# Minibinder candidates against a Streptococcus DNA-directed DNA polymerase

The target is a DNA-directed DNA polymerase from Streptococcus, and the sequence shown may be only one domain of it.

Target sequence: MAHKEKLTFDSGVFEALLLKSNYDFSEILKNIAFLKSYKKDGHITTDDINQAIPKTLQDNIFDLTQFVLNGKIDEARELIRDLRLQGEDEIKLIAIMLGQFRMFLQVSILASQGKNEQQTVTALSDYLGRRVNPYQVKFALRDSRTLSMPFLKKALAVLIETDYAIKTGTYDKAYLFDIAILKIAHEHH

Starting binder, 64 residues: MTAFERYKERTARPLRTAADVEQRQAEFLAFLANEELDEDDEEDIADYTNELASIHIRLRELEQ

Predicted starting complex, target first:
């Protein structure tokens, strides 16, 4: 048998696959290999991505952040509840949110210095000591465009304080996380 | 000639519209999916990262 299976991809699959793979090429290749066995005809749609590749914790926290920034508090609470039912720990959720808001502040600072998107990728890669995926920067710039630096600094302070409080065990960590979400939502507006 | 170099040769055409960029995105995914690639080769990963950046930058230029 000399036949090779070939995959073809609908428009939009590129960005969906990158997001589901957390912009990591090792994960991208792994997910592509799985899709080869998942689809009989070899044609991959965005529905296939959504059904076959589970949302990462990073994806879920990105959605949570968007709910909070858009004032969709009921949706945020439902997502938090679902993550807890899946066994996710608030310490890990806070750490991921810290990373997202830190990236927002970093790209905002570079934009205020007149850097374009390409220059931002280079500057962040140099600062972090690793290659930064351009799509991470693209989305951070888009999502931070309407966020002020004073807000971003306050949101980071809330997340840092919450991380400390959870780790010292003074209060219930689920309560602390929920309060942090509400504080950030109210500060945004 | 590496698989990536062959990919670059067959995708040398200029990208003039957003639809061209979407087609290039599909072409890059097809390359990643259909070639036997060493996922641990750091030089190859750098090439793939640079290609991703190039496609993204071109889209940005077309949106201006």
């Amino acid at each position: 048998m000399a036949h090779k299976e070939k995959l073809t991809f609908d428009s939009g699959v590129f960005e969906a696959l990158l997001l589901k793979s957390n912009y990591d090429f090792s994960e991208i290749l792994k997910n592509i290999a799985f899709l080869k066995s998942y689809k009989k005809d070899g044609h991959i749609t965005t529905d296939d991505i959504n059904q076959a590749i589970p949302k990462t914790l990073q994806d879920n926290i990105f959605d949570l952040t968007q709910f909070v920034l858009n004032g969709k508090i009921d949706e945020a609470r439902e997502l938090i509840r679902d993550l807890r039912l899946q066994g996710e720990d608030e310490i890990k959720l806070i750490a991921i949110m810290l990373g997202q808001f830190r990236m927002f502040l970093q790209v905002s600072i570079l934009a205020s210095q007149g850097k374009n998107e390409q220059q931002t990728v280079t500057a962040l890669s140099d600062y972090l000591g690793r290659r930064v995926n351009p799509y991470q920067v693209k989305f951070a710039l888009r999502d931070s465009r309407t966020l002020s630096m004073p807000f971003l600094k306050k949101a980071l302070a809330v997340l840092i304080e919450t991380d400390y409080a959870i780790k010292t065990g003074t209060y219930d960590k689920a309560y602390l996380f929920d309060i942090a979400i509400l504080k950030i939502a109210h500060e945004h507006h | 000639m590496t698989a990536f170099e062959r990919y670059k040769e067959r995708t040398a055409r200029p990208l003039r519209t957003a639809a061209d960029v979407e087609q290039r995105q599909a072409e890059f995914l097809a390359f990643l999916a259909n070639e036997e690639l060493d996922e641990d080769d750091e030089e190859d990963i750098a090439d793939y990262t640079n290609e991703l950046a190039s496609i993204h930058i071109r889209l940005r230029e077309l949106e201006q």

All structures and binding effects described here are computed, with a model's scoring of the interface standing in for any laboratory measurement.

1. The first candidate carries Ile45Arg, in helix 3 of the binder. The edit is predicted to be neutral, and the parent sequence stays as it is. The model gives no reliable placement for the starting binder, so the old contacts of Ile45 cannot be read. In the candidate, Arg45 lies against target Phe25 and hydrogen-bonds to target Ser26. Arginine can offer both a long carbon chain and a polar end, but these contacts bring no predicted gain.

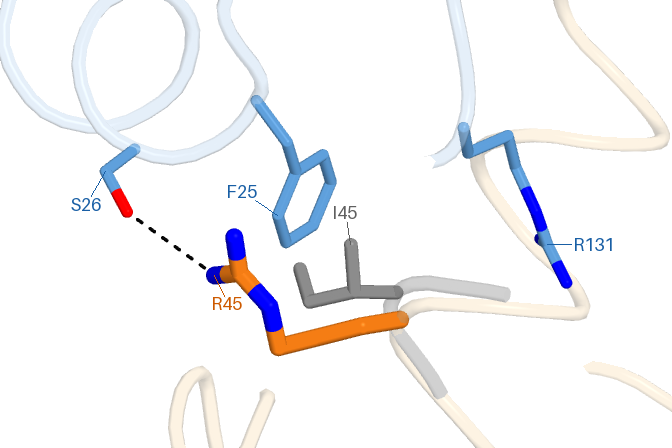
Close-up of Ile45Arg, with the old side chain in gray, the new one in orange and target residues, including Phe25 and Ser26, in blue. These views use one predicted model apiece and draw its polar contacts as dashes; the text goes by what most predictions agree on, which may be fewer bonds.

2. Leu29Val shortens a hydrophobic side chain in helix 2. It is predicted to be deleterious, so Leu29 is kept. Neither the parent sequence nor the candidate has a pose firm enough to show what residue 29 touches. Valine is smaller than leucine and may fill a greasy site less well, but that rests on size alone, not on any contact seen here.

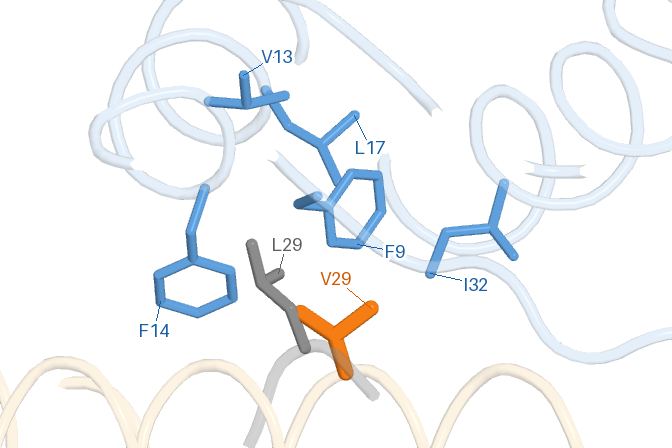
Close-up of Leu29Val, with target residues Phe9, Val13, Phe14, Leu17 and Ile32.

3. Arg60Ala removes a long, positively charged side chain from helix 3. The predicted effect is neutral, and the parent sequence is unchanged. What Arg60 does beforehand is uncertain, because the parent pose is still unreliable. Ala60 makes no lasting contact with the target, as might be expected of so short a side chain. In this context, the arginine seems to add little.

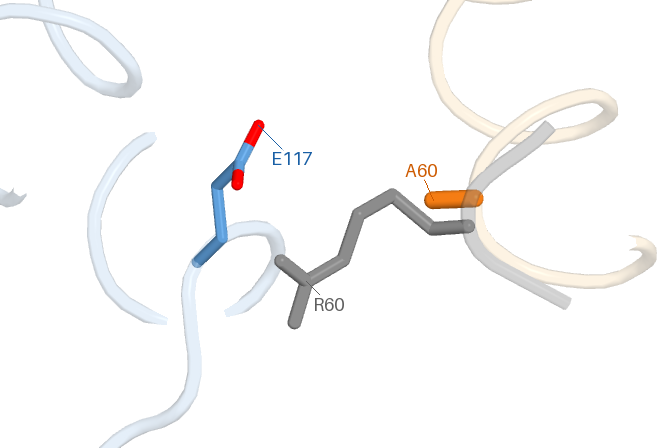
Close-up of Arg60Ala, with target residue Glu117.

4. Two edits in helix 3 come together here: Thr49Asp and Leu52Phe. The pair is predicted to be harmless but no improvement, and neither edit is carried forward. In the candidate, Asp49 rests on target Phe25, while Phe52 reaches target Phe14, Leu18 and Phe25. An aromatic ring suits such hydrophobic neighbors, yet the contacts do not explain why the total stays level. With no candidate separating the edits, one could be masking the other.

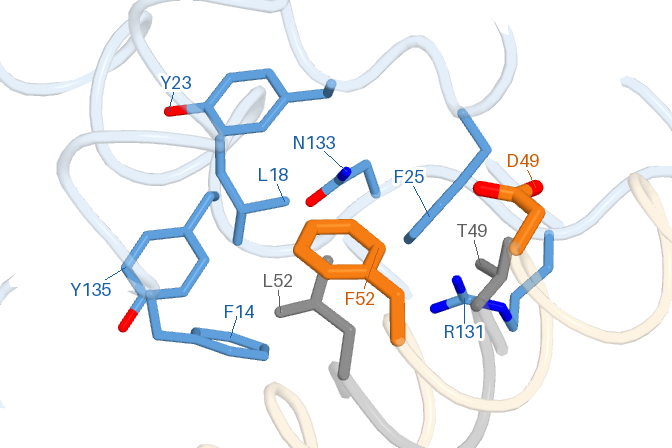
Close-up of Thr49Asp and Leu52Phe, with target residues including Phe14, Leu18, Phe25 and Arg131.

5. Glu39Ile swaps a charged residue for a hydrophobic one in helix 3. The edit is predicted to be neutral, leaving the parent sequence in place. The contacts of Glu39 cannot be read with confidence, but Ile39 sits against target Leu29. That is a natural match of two hydrophobic side chains, though apparently not one that shifts the overall prediction.

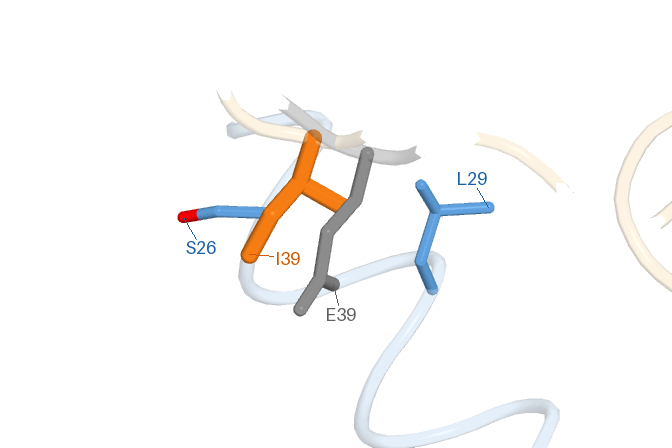
Close-up of Glu39Ile, with target residues Ser26 and Leu29.

6. Thr49Glu returns to position 49 in helix 3, this time as a single edit. It is predicted to be beneficial, by a plain margin, and Glu49 joins the parent sequence. Thr49 has no dependable pose to compare with, while Glu49 packs against target Phe25. One tentative reason is length: glutamate has more carbon chain than threonine to lay over the ring, while its charged end can remain in water.

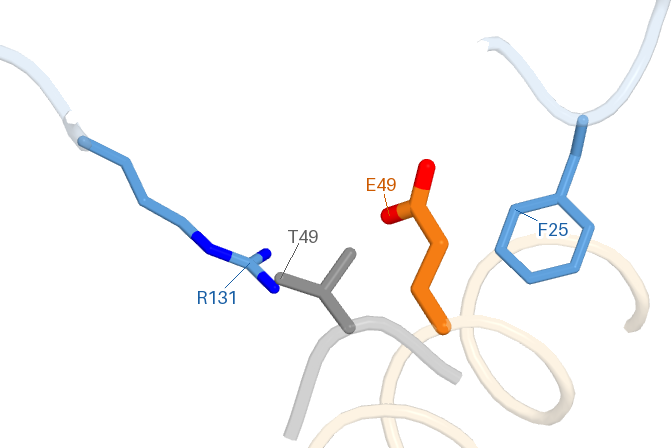
Close-up of Thr49Glu, with target residues Phe25 and Arg131.

7. Asn34Asp gives a negative charge to a position in helix 2. Its predicted effect is neutral, and Asn34 remains. In the parent sequence, Asn34 packs on target Lys6 and its side chain hydrogen-bonds to the backbone of target Leu7. Asp34 stays on Lys6 and forms a salt bridge with it, but the bond to Leu7 is gone. Elsewhere, binder Leu29 leaves target Val13 and Ala33 leaves target Phe9, while His56, Ile57 and Arg60 gain contacts around target Glu117 and Gln118. The new charge pair may simply be offset by these losses.

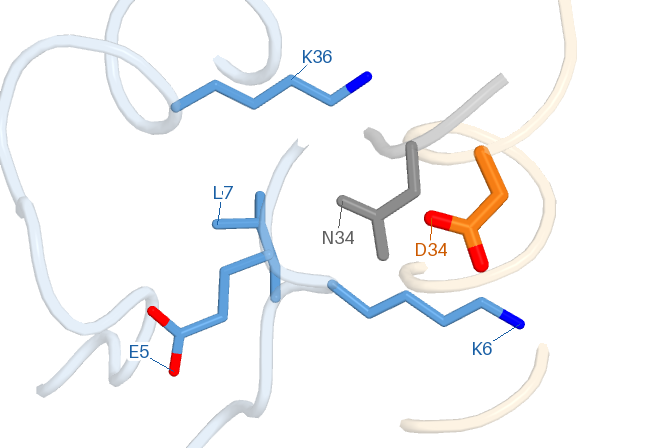
Close-up of Asn34Asp, with target residues Glu5, Lys6, Leu7 and Lys36.

8. Ala53Gly strips the last side-chain carbon from position 53 in helix 3. The edit is predicted to be neutral and is not carried forward. Ala53 has no lasting contact with the target in the parent sequence, and Gly53 only grazes target Pro134. With so little at stake on either side, a level result is unsurprising, even though glycine generally makes a helix more flexible.

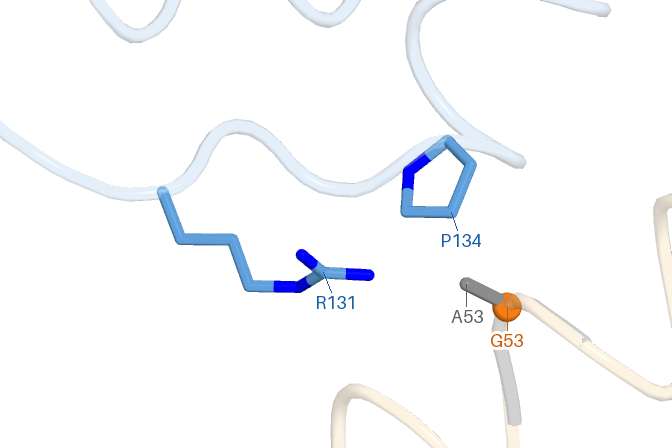
Close-up of Ala53Gly, the old binder laid onto the new pose, with target residues Arg131 and Pro134.

9. Leu29Phe tries a larger, aromatic side chain at position 29 in helix 2. It is predicted to destabilize the complex, and leucine stays. The parent pose now shows Leu29 nestled among target Phe9, Val13 and Phe14. With phenylalanine, the model offers no trustworthy placement, so the new contacts are unknown. Since the smaller valine also does worse, leucine may have the size that fits this hydrophobic site.

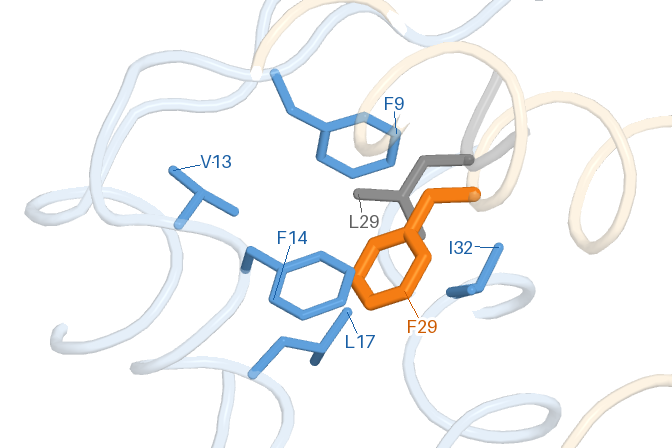
Close-up of Leu29Phe, with target residues Phe9, Val13, Phe14, Leu17 and Ile32.

10. Glu36Asp shortens an acidic side chain in the loop between helices 2 and 3. The predicted effect is neutral, and the parent sequence does not change. Glu36 comes only marginally close to target Lys4, and Asp36 has no steady partner at all. The charge is the same in both, and the contact given up is slight, which fits the result.

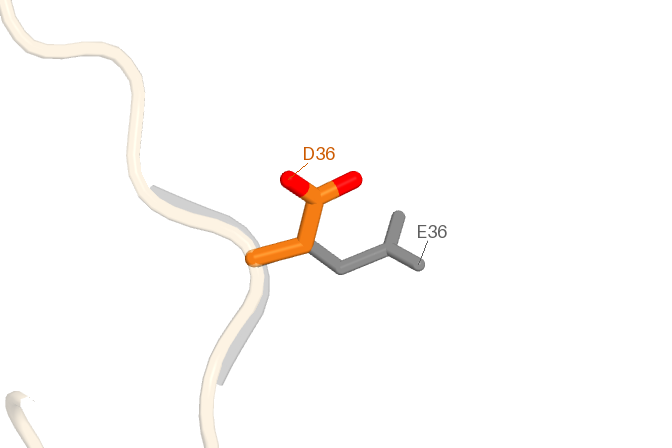
Close-up of Glu36Asp, the old binder laid onto the new pose, with no target residue near enough to be drawn.

11. Leu59Phe places an aromatic ring in helix 3. The edit is predicted to be strongly beneficial, and Phe59 enters the parent sequence. Leu59 has no lasting target contact, whereas Phe59 packs on target Glu15. Around it, binder Gln25 and His56 both gain hydrogen bonds to Glu15, and Ile55 settles on target Phe14. The bulkier ring may reach a surface that leucine misses, with the neighboring contacts contributing too.

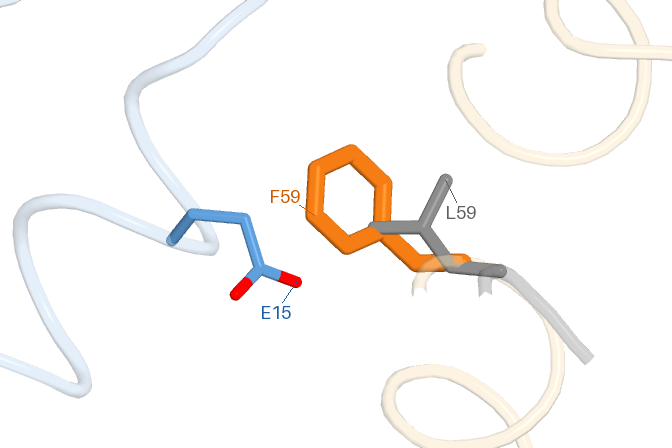
Close-up of Leu59Phe, the old binder laid onto the new pose, with target residue Glu15.

12. This candidate combines Glu42Pro and Glu49Ile, both in helix 3. Together they are predicted to be strongly deleterious, and neither is kept. Residue 42 lacks a steady target contact before and after. Residue 49 moves from target Phe25 to Leu7, Phe14 and Ile32, as the whole binder adopts a different pose. Proline commonly disrupts helices, so it is a plausible cause, but the paired edits leave this unproven.

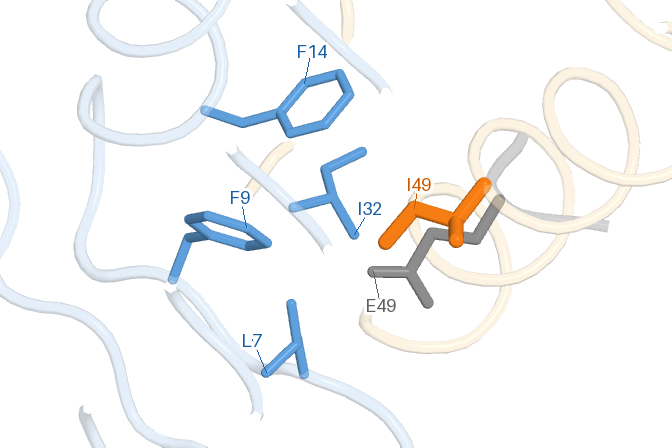
Close-up of Glu49Ile from the paired candidate, the old binder laid onto the new pose, with target residues Leu7, Phe9, Phe14 and Ile32.

13. Ile55Leu exchanges two hydrophobic side chains of equal carbon count in helix 3. It is predicted to be neutral, so Ile55 stays. Ile55 packs on target Phe14, while Leu55 makes only marginal contact there. The binder also loses the Gln25 hydrogen bond and the Phe59 packing at target Glu15, and Glu22 trades its hydrogen bond to target Ser11 for simple packing. In return, Ala26 meets target Phe9 and Leu29 meets target Leu17. These gains may balance the losses.

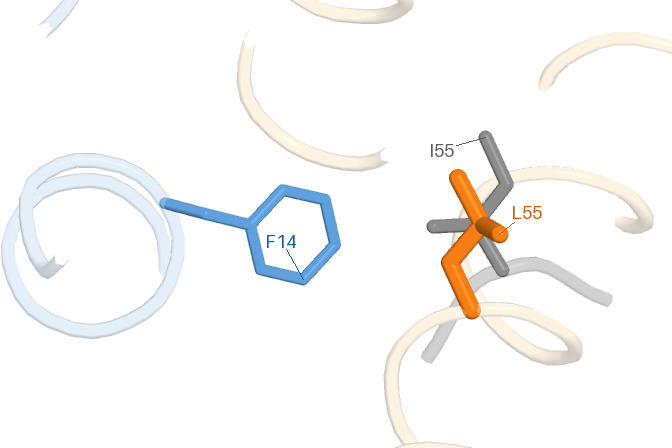
Close-up of Ile55Leu, with target residue Phe14.

14. Glu9Ala removes a charge from helix 1. The edit is predicted to be harmless, with no gain to carry forward. Neither Glu9 nor Ala9 has a lasting contact with the target. A position away from the interface would be expected to have little direct influence on binding.

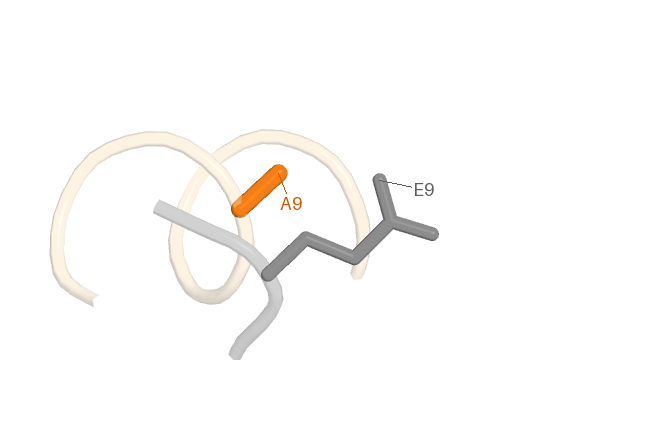
Close-up of Glu9Ala, with no target residue near enough to be drawn.

15. Phe59Ala cuts the ring at position 59 back to a single carbon. This is predicted to be harmful, by a plain margin, and Phe59 is retained. The packing on target Glu15 disappears, as do the hydrogen bonds from binder Gln25 and His56 to that same residue. Alanine is probably too small to replace the ring's contact, although Ile55Leu shows that losing part of this cluster can be tolerated.

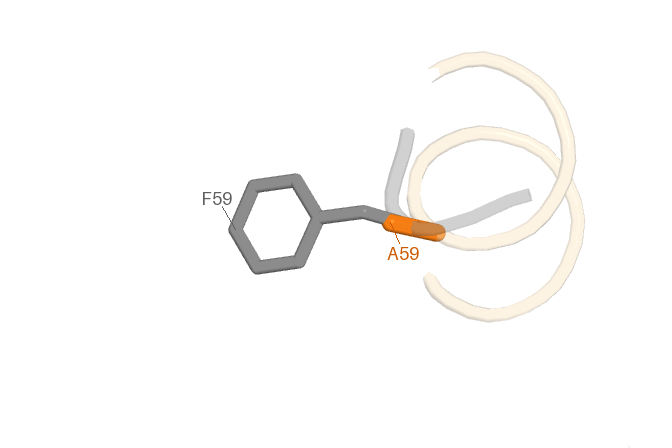
Close-up of Phe59Ala, the old binder laid onto the new pose, with no target residue near enough to be drawn.

16. Glu22Lys reverses a charge in helix 2. The predicted effect is strongly negative, and Glu22 stays. Glu22 hydrogen-bonds to target Ser11, whereas Lys22 has only a fleeting contact with it. Binder His56 also moves from target Leu18 to Pro134. The charge reversal may suit this site poorly, but these modest contact changes do not account for so large a drop.

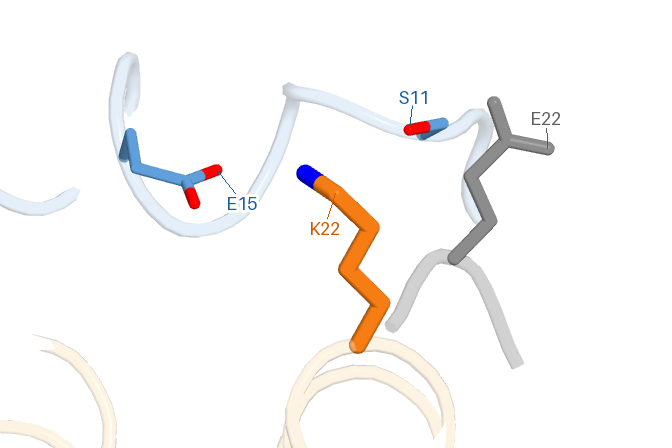
Close-up of Glu22Lys, with target residues Ser11 and Glu15.

17. Phe59Tyr adds a hydroxyl group to the ring in helix 3. It is predicted to be neutral, and the parent sequence keeps phenylalanine. Tyr59 still packs on target Glu15, which suggests that the aromatic ring matters more than the added polar group. Glu22 loses its hydrogen bond to target Ser11 here without a predicted penalty, so losing that bond alone is unlikely to explain the result for Glu22Lys.

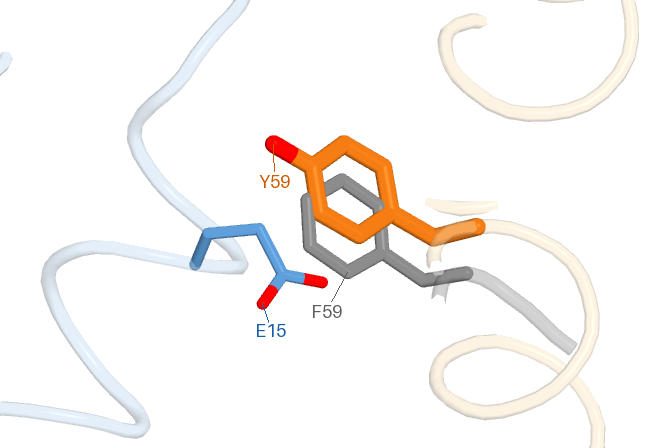
Close-up of Phe59Tyr, with target residue Glu15.

18. Glu49Ile appears again, now joined by Ala53Ser, also in helix 3. The pair is predicted to stabilize the complex by a large margin, and both edits are carried forward. Glu49 packs on target Phe25 alone, while Ile49 covers Phe14, Leu18 and Phe25. Ala53 touches target Tyr135; Ser53 keeps that contact, adds Pro134 and hydrogen-bonds to Asn133. The binder shifts, moving the Gln25 hydrogen bond from target Glu15 to Tyr135 and bringing Ala26 onto Phe9 and Leu29 onto Leu17. It gives up the Glu22 bond to Ser11 and the Leu32 contact with Phe25. A hydrophobic residue among hydrophobic neighbors and a small polar one beside Asn133 both make sense, but their shares cannot be separated.

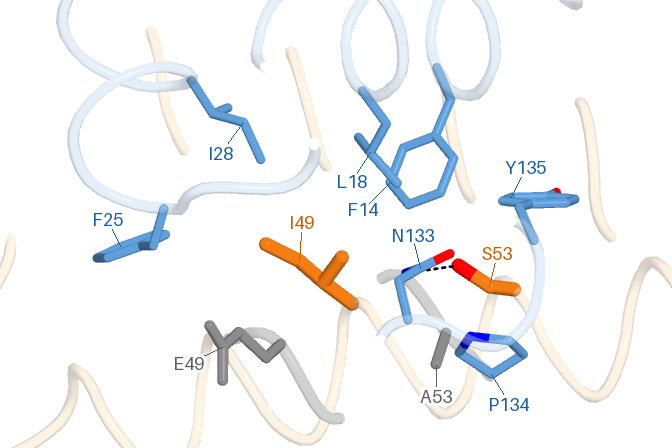
Close-up of Glu49Ile and Ala53Ser, with target residues including Phe14, Leu18, Phe25, Asn133, Pro134 and Tyr135.

The best design overall is this last candidate, which differs from the starting binder by Thr49Ile, Ala53Ser and Leu59Phe. It is predicted to bind far better than the start, and its modelled pose is now a confident one.

Final binder: MTAFERYKERTARPLRTAADVEQRQAEFLAFLANEELDEDDEEDIADYINELSSIHIRFRELEQ

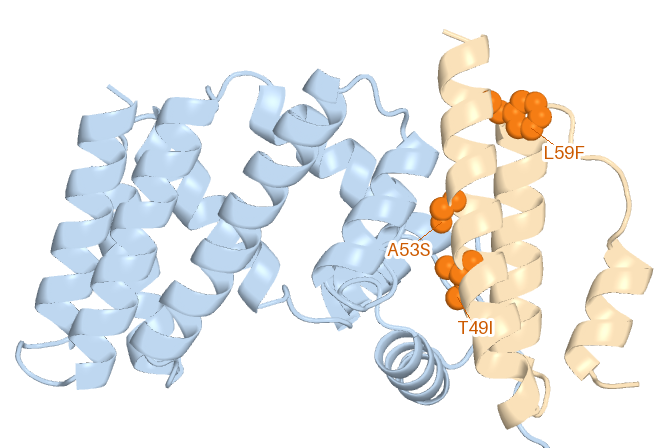
The whole final complex, with the target in pale blue, the binder in pale orange and the side chains that differ from the start as orange spheres.

What this target wants from a binder, as far as the predictions go, is a hydrophobic center with a polar rim. In helix 2, they favor leucine at position 29, among target Phe9, Val13, Phe14 and Leu17; both the smaller valine and the larger phenylalanine do worse. The small Ala26, Ala30 and Ala33 lie along target Phe9, with no substitutions tested there. In helix 3, isoleucine at position 49 suits the patch formed by Phe14, Leu18 and Phe25, though its gain comes jointly with Ser53.

Around that center, the modelled contacts favor polar and charged partners. Ser53 and Asn50 hydrogen-bond to target Asn133, and Glu43 and Asp47 form salt bridges with target Arg131. Asn34 serves target Lys6 and the backbone of Leu7, with aspartate predicted to do equally well. Arg60 pairs with target Glu15 in the final pose, but its removal is neutral in the starting binder, so its value remains open. Position 59 favors an aromatic ring: phenylalanine and tyrosine rank alike, and alanine falls behind.

The predictions advise against lysine at position 22 and against changing the size of Leu29. Proline at position 42 is also best avoided: Glu49Ile features in both a very poor pair and a very good one, which makes the proline the likelier culprit, though neither edit is tested alone.